Nanobody designs against a helix-hairpin-helix motif-containing protein

The target is a helix-hairpin-helix motif-containing protein from Gammaproteobacteria.

Target sequence: MQGIRFNKLSILLCTLLLTFIATSQLHANGLRDAAQNRISIAQQSAERINVNTASAEQLAALPGIGPSRAEAIIALRNEKGSFTNTNELQQIRGIGAATAARLEPLISF

Starting nanobody, numbered sequentially like the target: QVQLQESGGGLVQAGGSLRLSCAASGNTSSIKSSGWYRQAPGKEREFVAGIYSGGVTFYADSVKGRFTISRDNAKNTVYLQMNSLKPEDTAVYYCAVSGLYGGRKSDEYDYWGQGTQVTVSS

In silico complex, binder last:
């Protein structure tokens, strides 16, 4: 009794668990794909933020950029005249190589 | 490296004024941001005022309209003019600088002065 009942129940629970995991992974992949598609659509719209003309509010909307870093970007822009590349943003405390790489497709000069 | 020397602290009655100075020496051409912080006993260090190398200033809400940060590049000195002082302004005041464009967080500053005591009596 115990061996047969536990073996069949274990197999059923394992198959239910595997199907649940598989459906959960499919939903997570679909959400991940949807997020990727929205990022691609934003980039395809070519609505890049020009860091040389953007307002503090527009800059603060960029990922990894809050009001404080937006103020710092504008201050650096005013001192140097203009930015020519994304690496120059790394003069802002808190904008490292990883943040600069994430900003690259979202900004223009 | 950069060394900072603060001065100008002291005892003053409420409503009075003080001017703090922060003289920088060493590699001063690398400084992009300068700031003043303060720490009262039993409290966390808090931002007071900052200035970028290009002259743009920014302030904590609690000091706007009463405190003015400024810089004299010829003397490599940053000032904090403190007017209309209140007992709540009593603290040790620290000068800090960064080689990057920092903001209001203390961990964004690389070099710190020793602090100067400001005491505002009622």
């Amino acid at each position: 009794m115990q061996g047969i009942r536990f073996n069949k129940l274990s197999i059923l629970l394992c198959t239910l668990l595997l199907t649940f995991i598989a459906t959960s992974q499919l939903h997570a992949n679909g959400l991940r794909d949807a997020a990727q598609n929205r990022i691609s659509i934003a980039q395809q719209s070519a609505e890049r933020i020009n860091v040389n003309t953007a307002s503090a509010e527009q800059l603060a909307a960029l990922p990894g950029i809050g009001p404080s870093r937006a103020e710092a970007i504008i201050a650096l822009r005013n001192e140097k005249g203009s930015f020519t590349n994304t690496n120059e943003l790394q003069q802002i405390r808190g904008i490292g190589a990883a943040t600069a790489a994430r900003l690259e497709p979202l900004i223009s000069f | 490296q950069v060394q900072l020397q603060e001065s100008g602290g002291g005892l003053v009655q409420a409503g009075g004024s003080l001017r703090l100075s922060c003289a920088a020496s060493g590699n001063t051409s690398s400084i992009k941001s300068s700031g003043w912080y303060r720490q009262a006993p039993g409290k966390e260090r808090e931002f007071v005022a900052g200035i970028y190398s290009g002259g743009v200033t920014f302030y904590a809400d609690s000091v706007k309209g009463r405190f003015t940060i400024s810089r004299d590049n010829a003397k490599n000195t940053v000032y904090l003019q403190m007017n209309s002082l209140k007992p709540e302004d009593t603290a040790v005041y620290y000068c800090a600088v960064s080689g990057l464009y920092g903001g209001r967080k203390s961990d964004e500053y690389d070099y710190w002065g020793q602090g100067t005591q400001v005491t505002v009596s009622s």

All structures and effects on binding described here are computed predictions, not laboratory measurements.

1. How does the starting nanobody, the initial reference, respond to tryptophan in place of Tyr52?

Prediction: The design ranks lower. Tyr52, in CDR2, rests against the target's helical Ala72 and Ala75, whereas the tryptophan version has no reliable placement. The larger ring may fit poorly against this shallow surface.

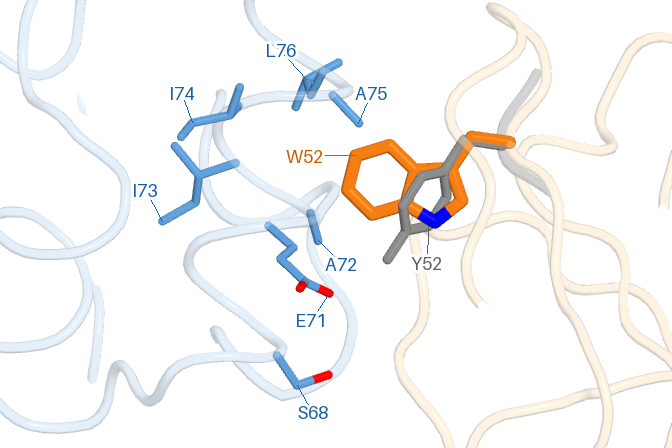
Tryptophan in place of Tyr52, overlaid on the earlier pose near Ala72 and Ala75, with the old side chain gray, the new one orange and target residues blue. Only one of the repeated predictions is pictured each time, with dashes for its possible hydrogen bonds; the text goes by what most predictions agree on, which may be fewer bonds.

2. What comes of phenylalanine in place of Tyr101 in CDR3?

Prediction: Predicted affinity increases, and this design becomes the reference. The ring gives up contact with the side of the site formed by target Glu79 and Gln91, including the Glu79 hydrogen bond, but keeps Leu76 and Ile92 and adds Ala75. Its backbone still pairs with the backbone of Gln91 and Arg93. This greasy patch seems to prefer a ring without a hydroxyl.

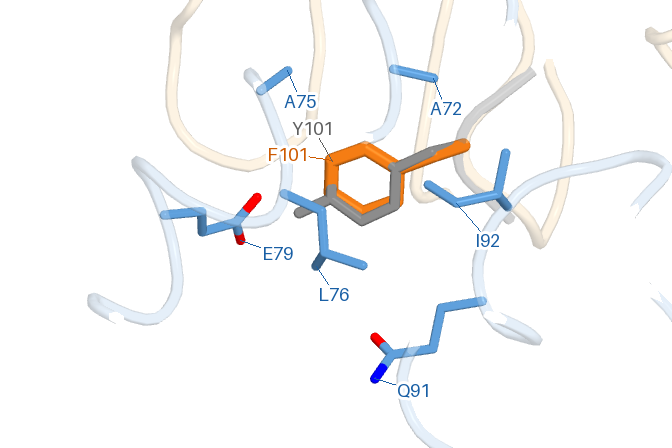
Phenylalanine in place of Tyr101, beside target Ala75, Leu76, Glu79 and Ile92.

3. With Phe101 present, how does tryptophan in place of Tyr52 fare?

Prediction: It ranks far lower. Tyrosine's packing on target Ala72 and Ala75 again gives way to an uncertain pose, consistent with too much bulk here.

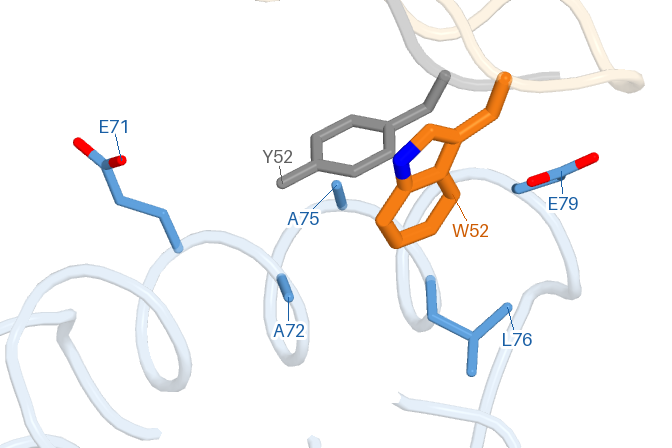
Tryptophan in place of Tyr52, near target Ala72 and Ala75.

4. What is the effect of alanine in place of Ser98 in CDR3?

Prediction: The calculation disfavors it. Serine hydrogen-bonds to Arg93, in a target loop, while alanine only grazes that residue. The missing hydroxyl probably accounts for the setback.

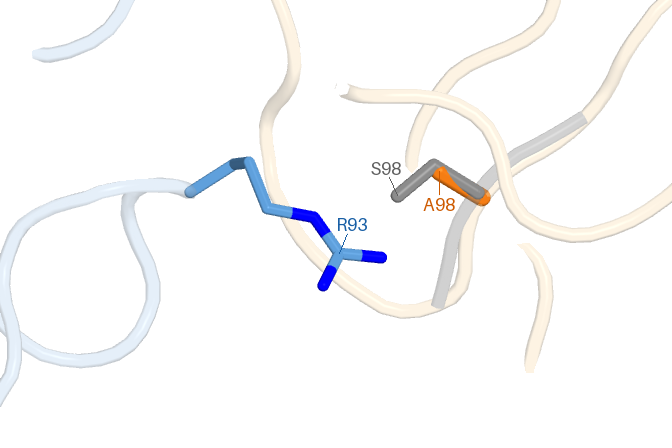
Alanine in place of Ser98, beside target Arg93.

5. What about phenylalanine in place of Tyr52, glycine in place of Leu100 and tyrosine in place of Phe101, all together?

Prediction: This design comes out far behind, with no dependable pose. The reference uses these residues to cover the target's helix at Ala72, Ala75 and Leu76 and its Gln91 to Arg93 stretch. Tyrosine at 101 already trails phenylalanine, but each substitution's share of this loss is unknown.

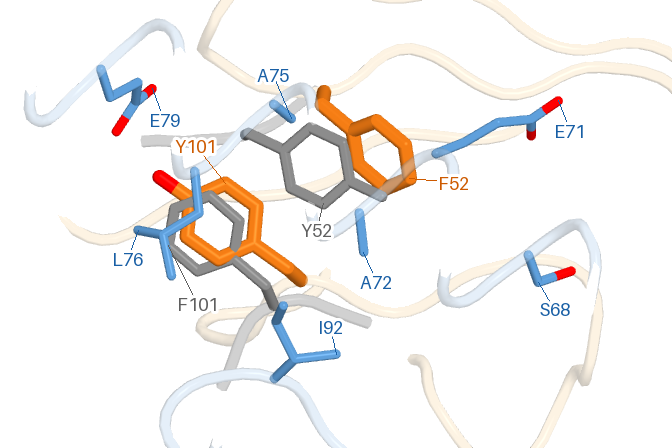
Tyrosine in place of Phe101 and phenylalanine in place of Tyr52, near target Ala72, Ala75, Leu76 and Ile92.

6. How does glycine in place of Ser98 compare?

Prediction: Predicted affinity is much lower, and the binding position becomes uncertain. Like alanine, glycine lacks the hydroxyl that bonds to target Arg93, and it may also loosen the base of CDR3.

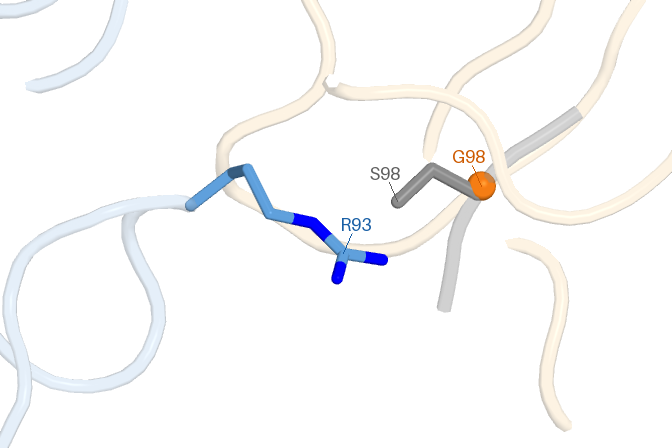
Glycine in place of Ser98, overlaid on the earlier pose beside target Arg93.

7. What follows from proline in place of Gly103 in CDR3?

Prediction: The design ranks far lower and has no settled pose. Gly103 only brushes target Ser68, so lost contact explains little. The loop may need a backbone shape that proline's rigid ring forbids.

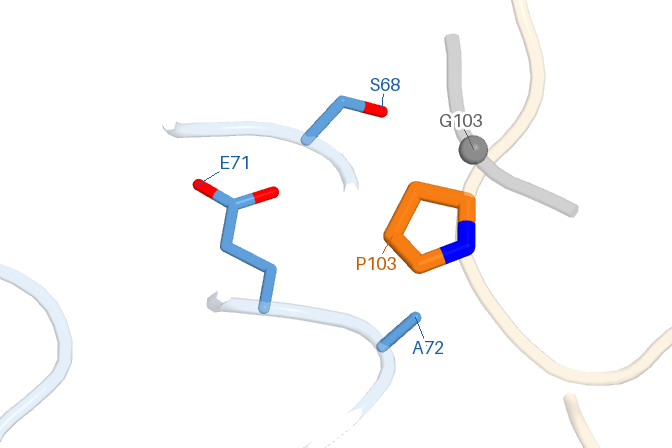
Proline in place of Gly103, near target Ser68, Glu71 and Ala72.

8. And leucine in place of Gly102, one step back along the loop?

Prediction: It is strongly disfavored by the calculation. Glycine makes only glancing contact with target Arg93, yet with leucine the complex cannot be placed reliably. Space for a branched side chain may be lacking.

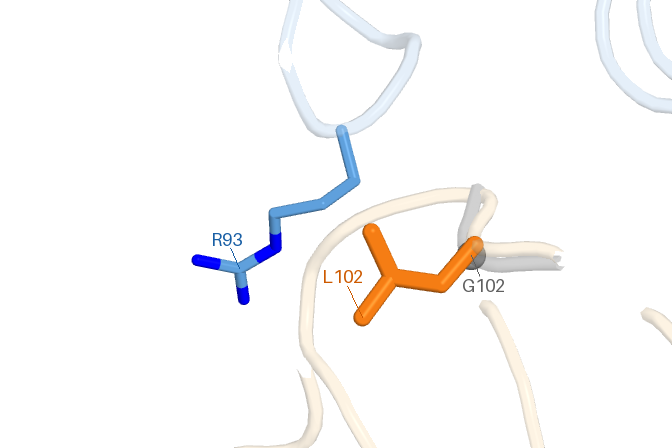
Leucine in place of Gly102, overlaid on the earlier pose beside target Arg93.

9. What does proline in place of Leu100 do?

Prediction: Predicted affinity decreases sharply, and no trustworthy pose emerges. Leucine lies against target Gln91 and Arg93. Proline shortens that reach and could distort the backbone pairing made by the binder's adjacent Phe101.

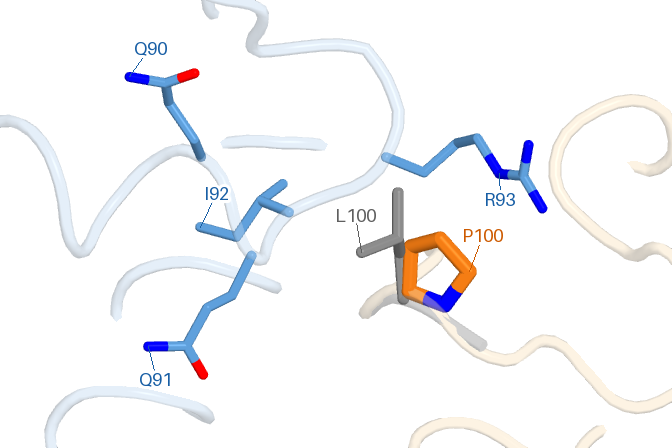
Proline in place of Leu100, near target Gln91 and Arg93.

10. Where does aspartate in place of Glu108 in CDR3 leave the design?

Prediction: It comes out ahead and takes over as the reference. Both residues lean on target Arg93 and hydrogen-bond to it through their backbone. The charge is also unchanged, so these contacts do not explain the gain.

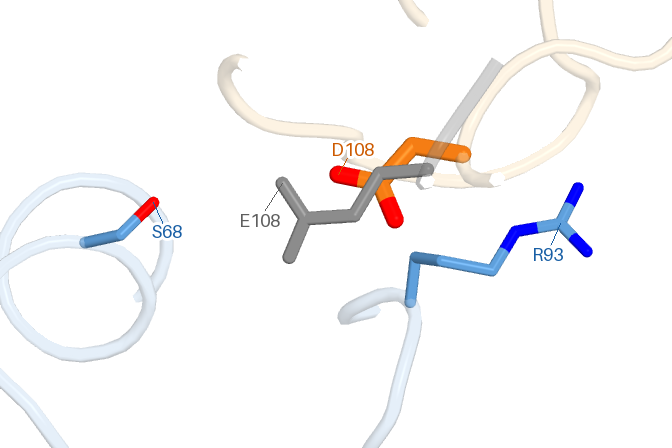
Aspartate in place of Glu108, with target Arg93 and Ser68.

11. What results from combining methionine in place of Val56, arginine in place of Phe58 and tyrosine in place of Arg104?

Prediction: The combination ranks higher, and the reference now carries all three. In CDR2, Met56 sits on target Ala75 as valine does, and Arg58 just reaches Glu71, where phenylalanine has no consistent target contact. In CDR3, Tyr104 trades arginine's salt bridge with Glu71 for a hydrogen bond, and adds packing and a backbone hydrogen bond with target Ser68. Broader coverage of the helix may help, though no single substitution can be credited.

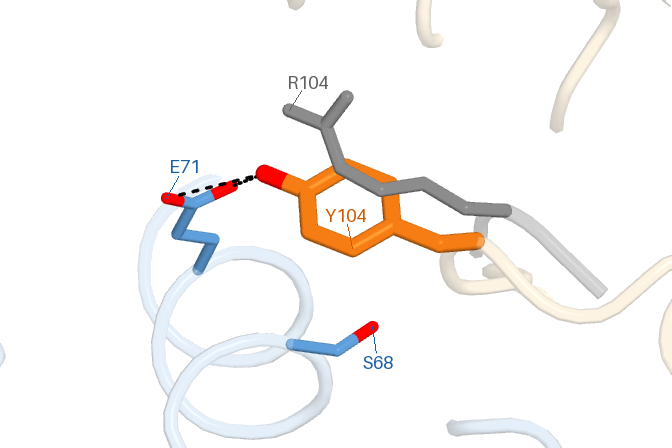
Tyrosine in place of Arg104, beside target Ser68 and Glu71.

12. How is serine in place of Gly54 in CDR2 received?

Prediction: Predicted affinity is lower. Glycine scarcely meets target Glu79, while serine packs against it and makes a backbone hydrogen bond. The binder also gains a salt bridge from Lys32 to Glu79 and a hydrogen bond from Ser98 to Arg93. These added contacts leave the decline unexplained, although the turn might prefer glycine's flexibility.

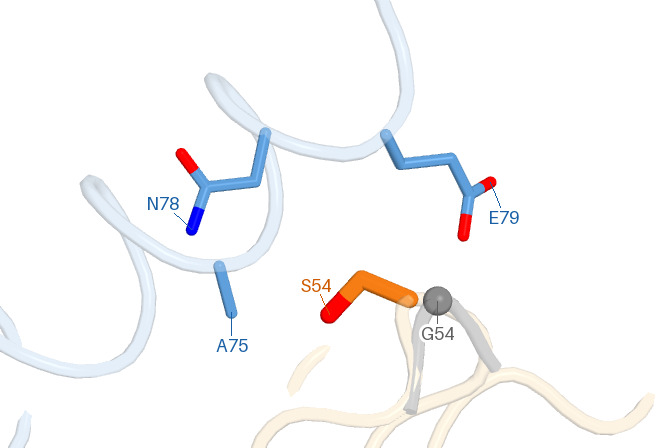
Serine in place of Gly54, near target Ala75, Asn78 and Glu79.

13. What happens with tryptophan in place of Asp110 in CDR3?

Prediction: The design falls far behind in the prediction, without a credible pose. Aspartate forms a salt bridge with target Arg93, which a bulky, neutral ring cannot reproduce. That charge pairing likely helps anchor the loop.

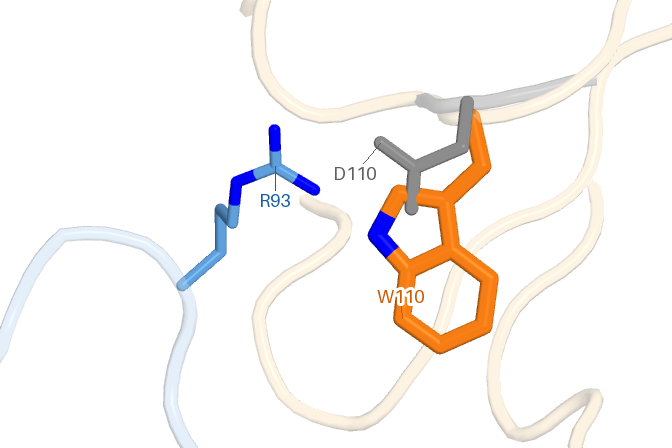
Tryptophan in place of Asp110, overlaid on the earlier pose beside target Arg93.

14. How does serine in place of Leu100 rank?

Prediction: It ranks lower. Serine still lies against target Arg93 but loses leucine's packing on Gln91. As with proline, a shorter side chain seems to cover this stretch less well.

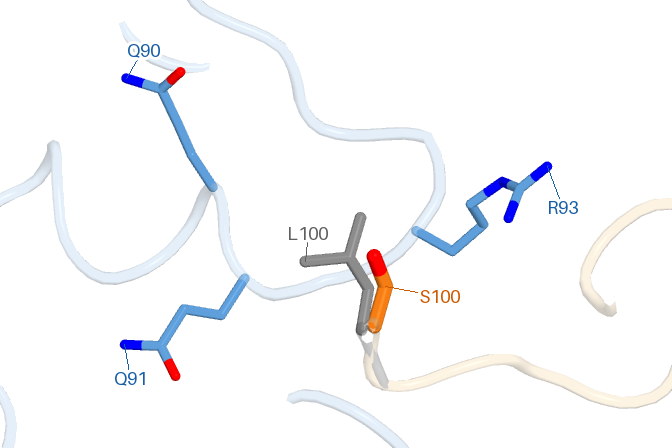
Serine in place of Leu100, near target Gln91 and Arg93.

15. What is the outcome of arginine in place of Gly102?

Prediction: The calculation heavily disfavors it and finds no convincing pose. Glycine here skims target Ala72 and Arg93. Arginine may crowd that gap, as suspected for leucine, while bringing a like charge close to Arg93.

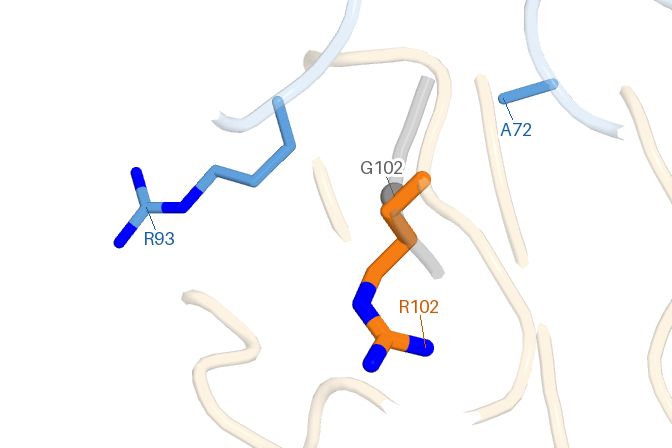
Arginine in place of Gly102, near target Ala72 and Arg93.

16. What if the binder has tyrosine in place of Ser98, isoleucine in place of Asp107 and serine in place of Asp110?

Prediction: Predicted affinity decreases greatly, and the pose is unresolved. In the reference, all three meet target Arg93: Ser98 lightly, Asp107 through a backbone hydrogen bond and Asp110 through a salt bridge. Stripping negative charge from around the arginine is a plausible cause, but the effects cannot be separated.

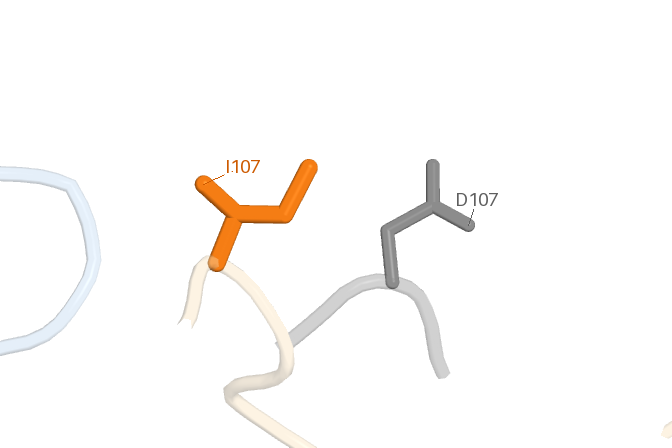
Isoleucine in place of Asp107, overlaid on the earlier pose, with no target residue close enough to draw.

17. What does alanine in place of Gly102 bring?

Prediction: The design is favored by the calculation and becomes the reference. Like glycine, alanine only skims target Ala72 and Arg93. Elsewhere, the binder's Phe101 gains packing on Glu79 and Lys105 on Ser68, while Tyr104 loses its hydrogen bond to Glu71. A methyl group may steady the loop while fitting where leucine and arginine do not.

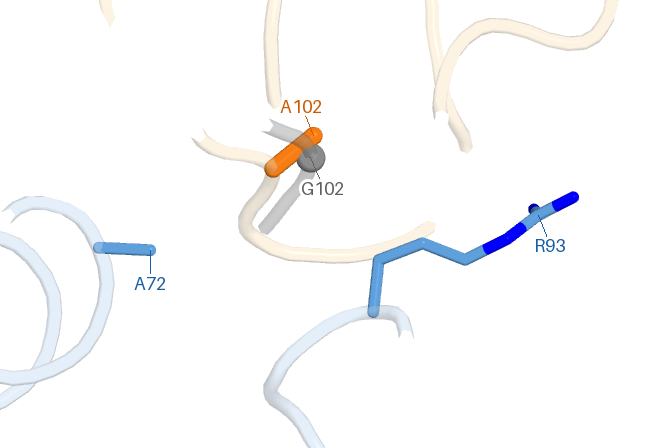
Alanine in place of Gly102, near target Ala72 and Arg93.

18. How does the design do with phenylalanine in place of Gly103?

Prediction: It ranks much lower. The ring packs against target Ser68 and Glu71, where glycine merely brushes Ser68 and Ala72. However, the binder loses backbone hydrogen bonds from Gly54 to Glu79 and from Tyr104 to Ser68, along with Phe101's packing on Glu79. Taken with the proline result, this suggests the loop needs glycine to sit properly.

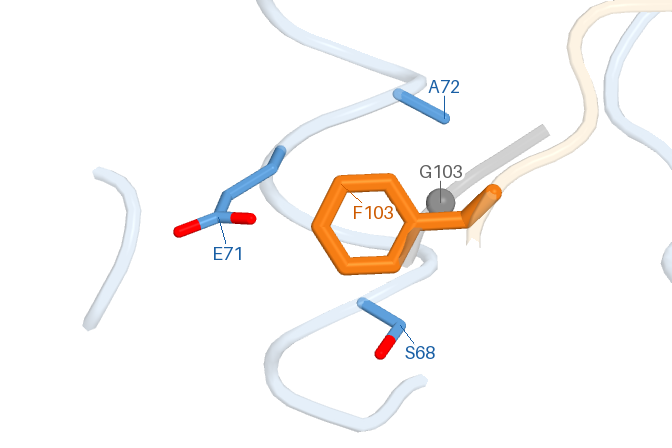
Phenylalanine in place of Gly103, beside target Ser68, Glu71 and Ala72.

19. What changes with leucine in place of Phe101?

Prediction: Predicted affinity is far lower. Leucine keeps the backbone pairing and the packing on target Leu76 and Ile92, but exchanges Ala75 and Glu79 for Ala72. The binder regains hydrogen bonds from Tyr104 to Glu71 and from Asp108's backbone to Arg93. It loses those from the backbones of Gly54 to Glu79 and Tyr104 to Ser68, plus Lys105's packing on Ser68. A flat ring apparently fills this patch better.

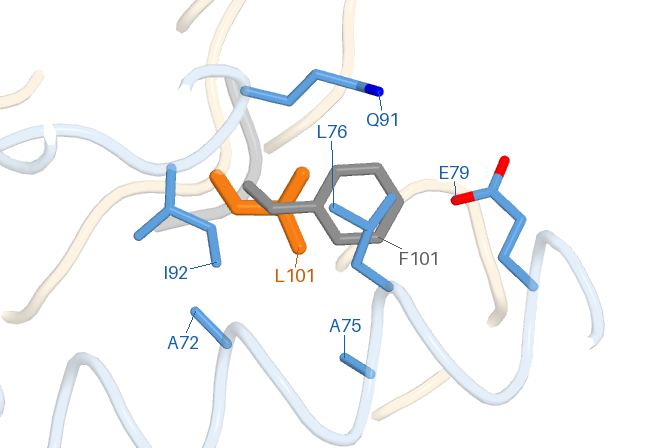
Leucine in place of Phe101, near target Ala72, Ala75, Leu76 and Ile92.

Design 17 is the best overall, ranking far above the starting nanobody with a confidently modelled interface. It carries Met56, Arg58, Phe101, Ala102, Tyr104 and Asp108.

Final sequence: QVQLQESGGGLVQAGGSLRLSCAASGNTSSIKSSGWYRQAPGKEREFVAGIYSGGMTRYADSVKGRFTISRDNAKNTVYLQMNSLKPEDTAVYYCAVSGLFAGYKSDDYDYWGQGTQVTVSS

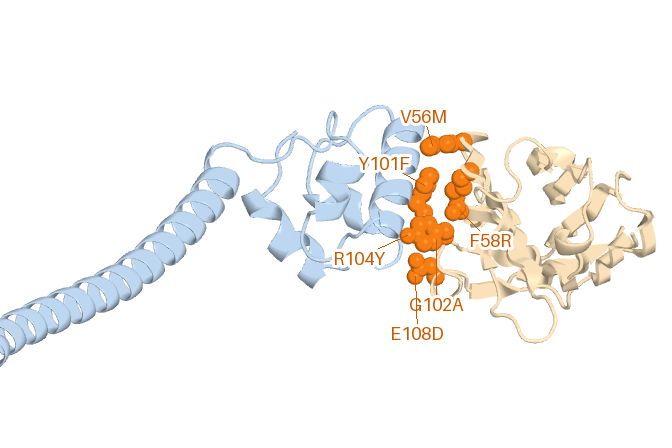
The final complex, with the target pale blue, the binder pale orange and side chains that differ from the start as orange spheres.

For this target, the predictions favor a nonpolar aromatic ring at binder position 101, set against target Ala75, Leu76, Glu79 and Ile92, with its backbone paired to Gln91 and Arg93. Around that arginine, they favor the binder's Leu100 and Asp108 for packing, Asp110 for a salt bridge and a small hydroxyl side chain at 98.

Along the target's helix, the preferred design lays Tyr52 and Met56 on Ala75 and hydrogen-bonds Ser53 and the Gly54 backbone to Glu79. Arg58 forms a salt bridge with Glu71, while Tyr104 and Lys105 cover Ser68. Met56, Arg58 and Tyr104 are supported only as a group.

The predictions also favor keeping the binder's loops compact, with alanine at 102 and glycine at 54 and 103. They argue against tryptophan at 52 or 110, proline at 100 or 103, large side chains at 102 or 103, and replacing the ring at 101 with leucine, even when a substitution creates new contacts.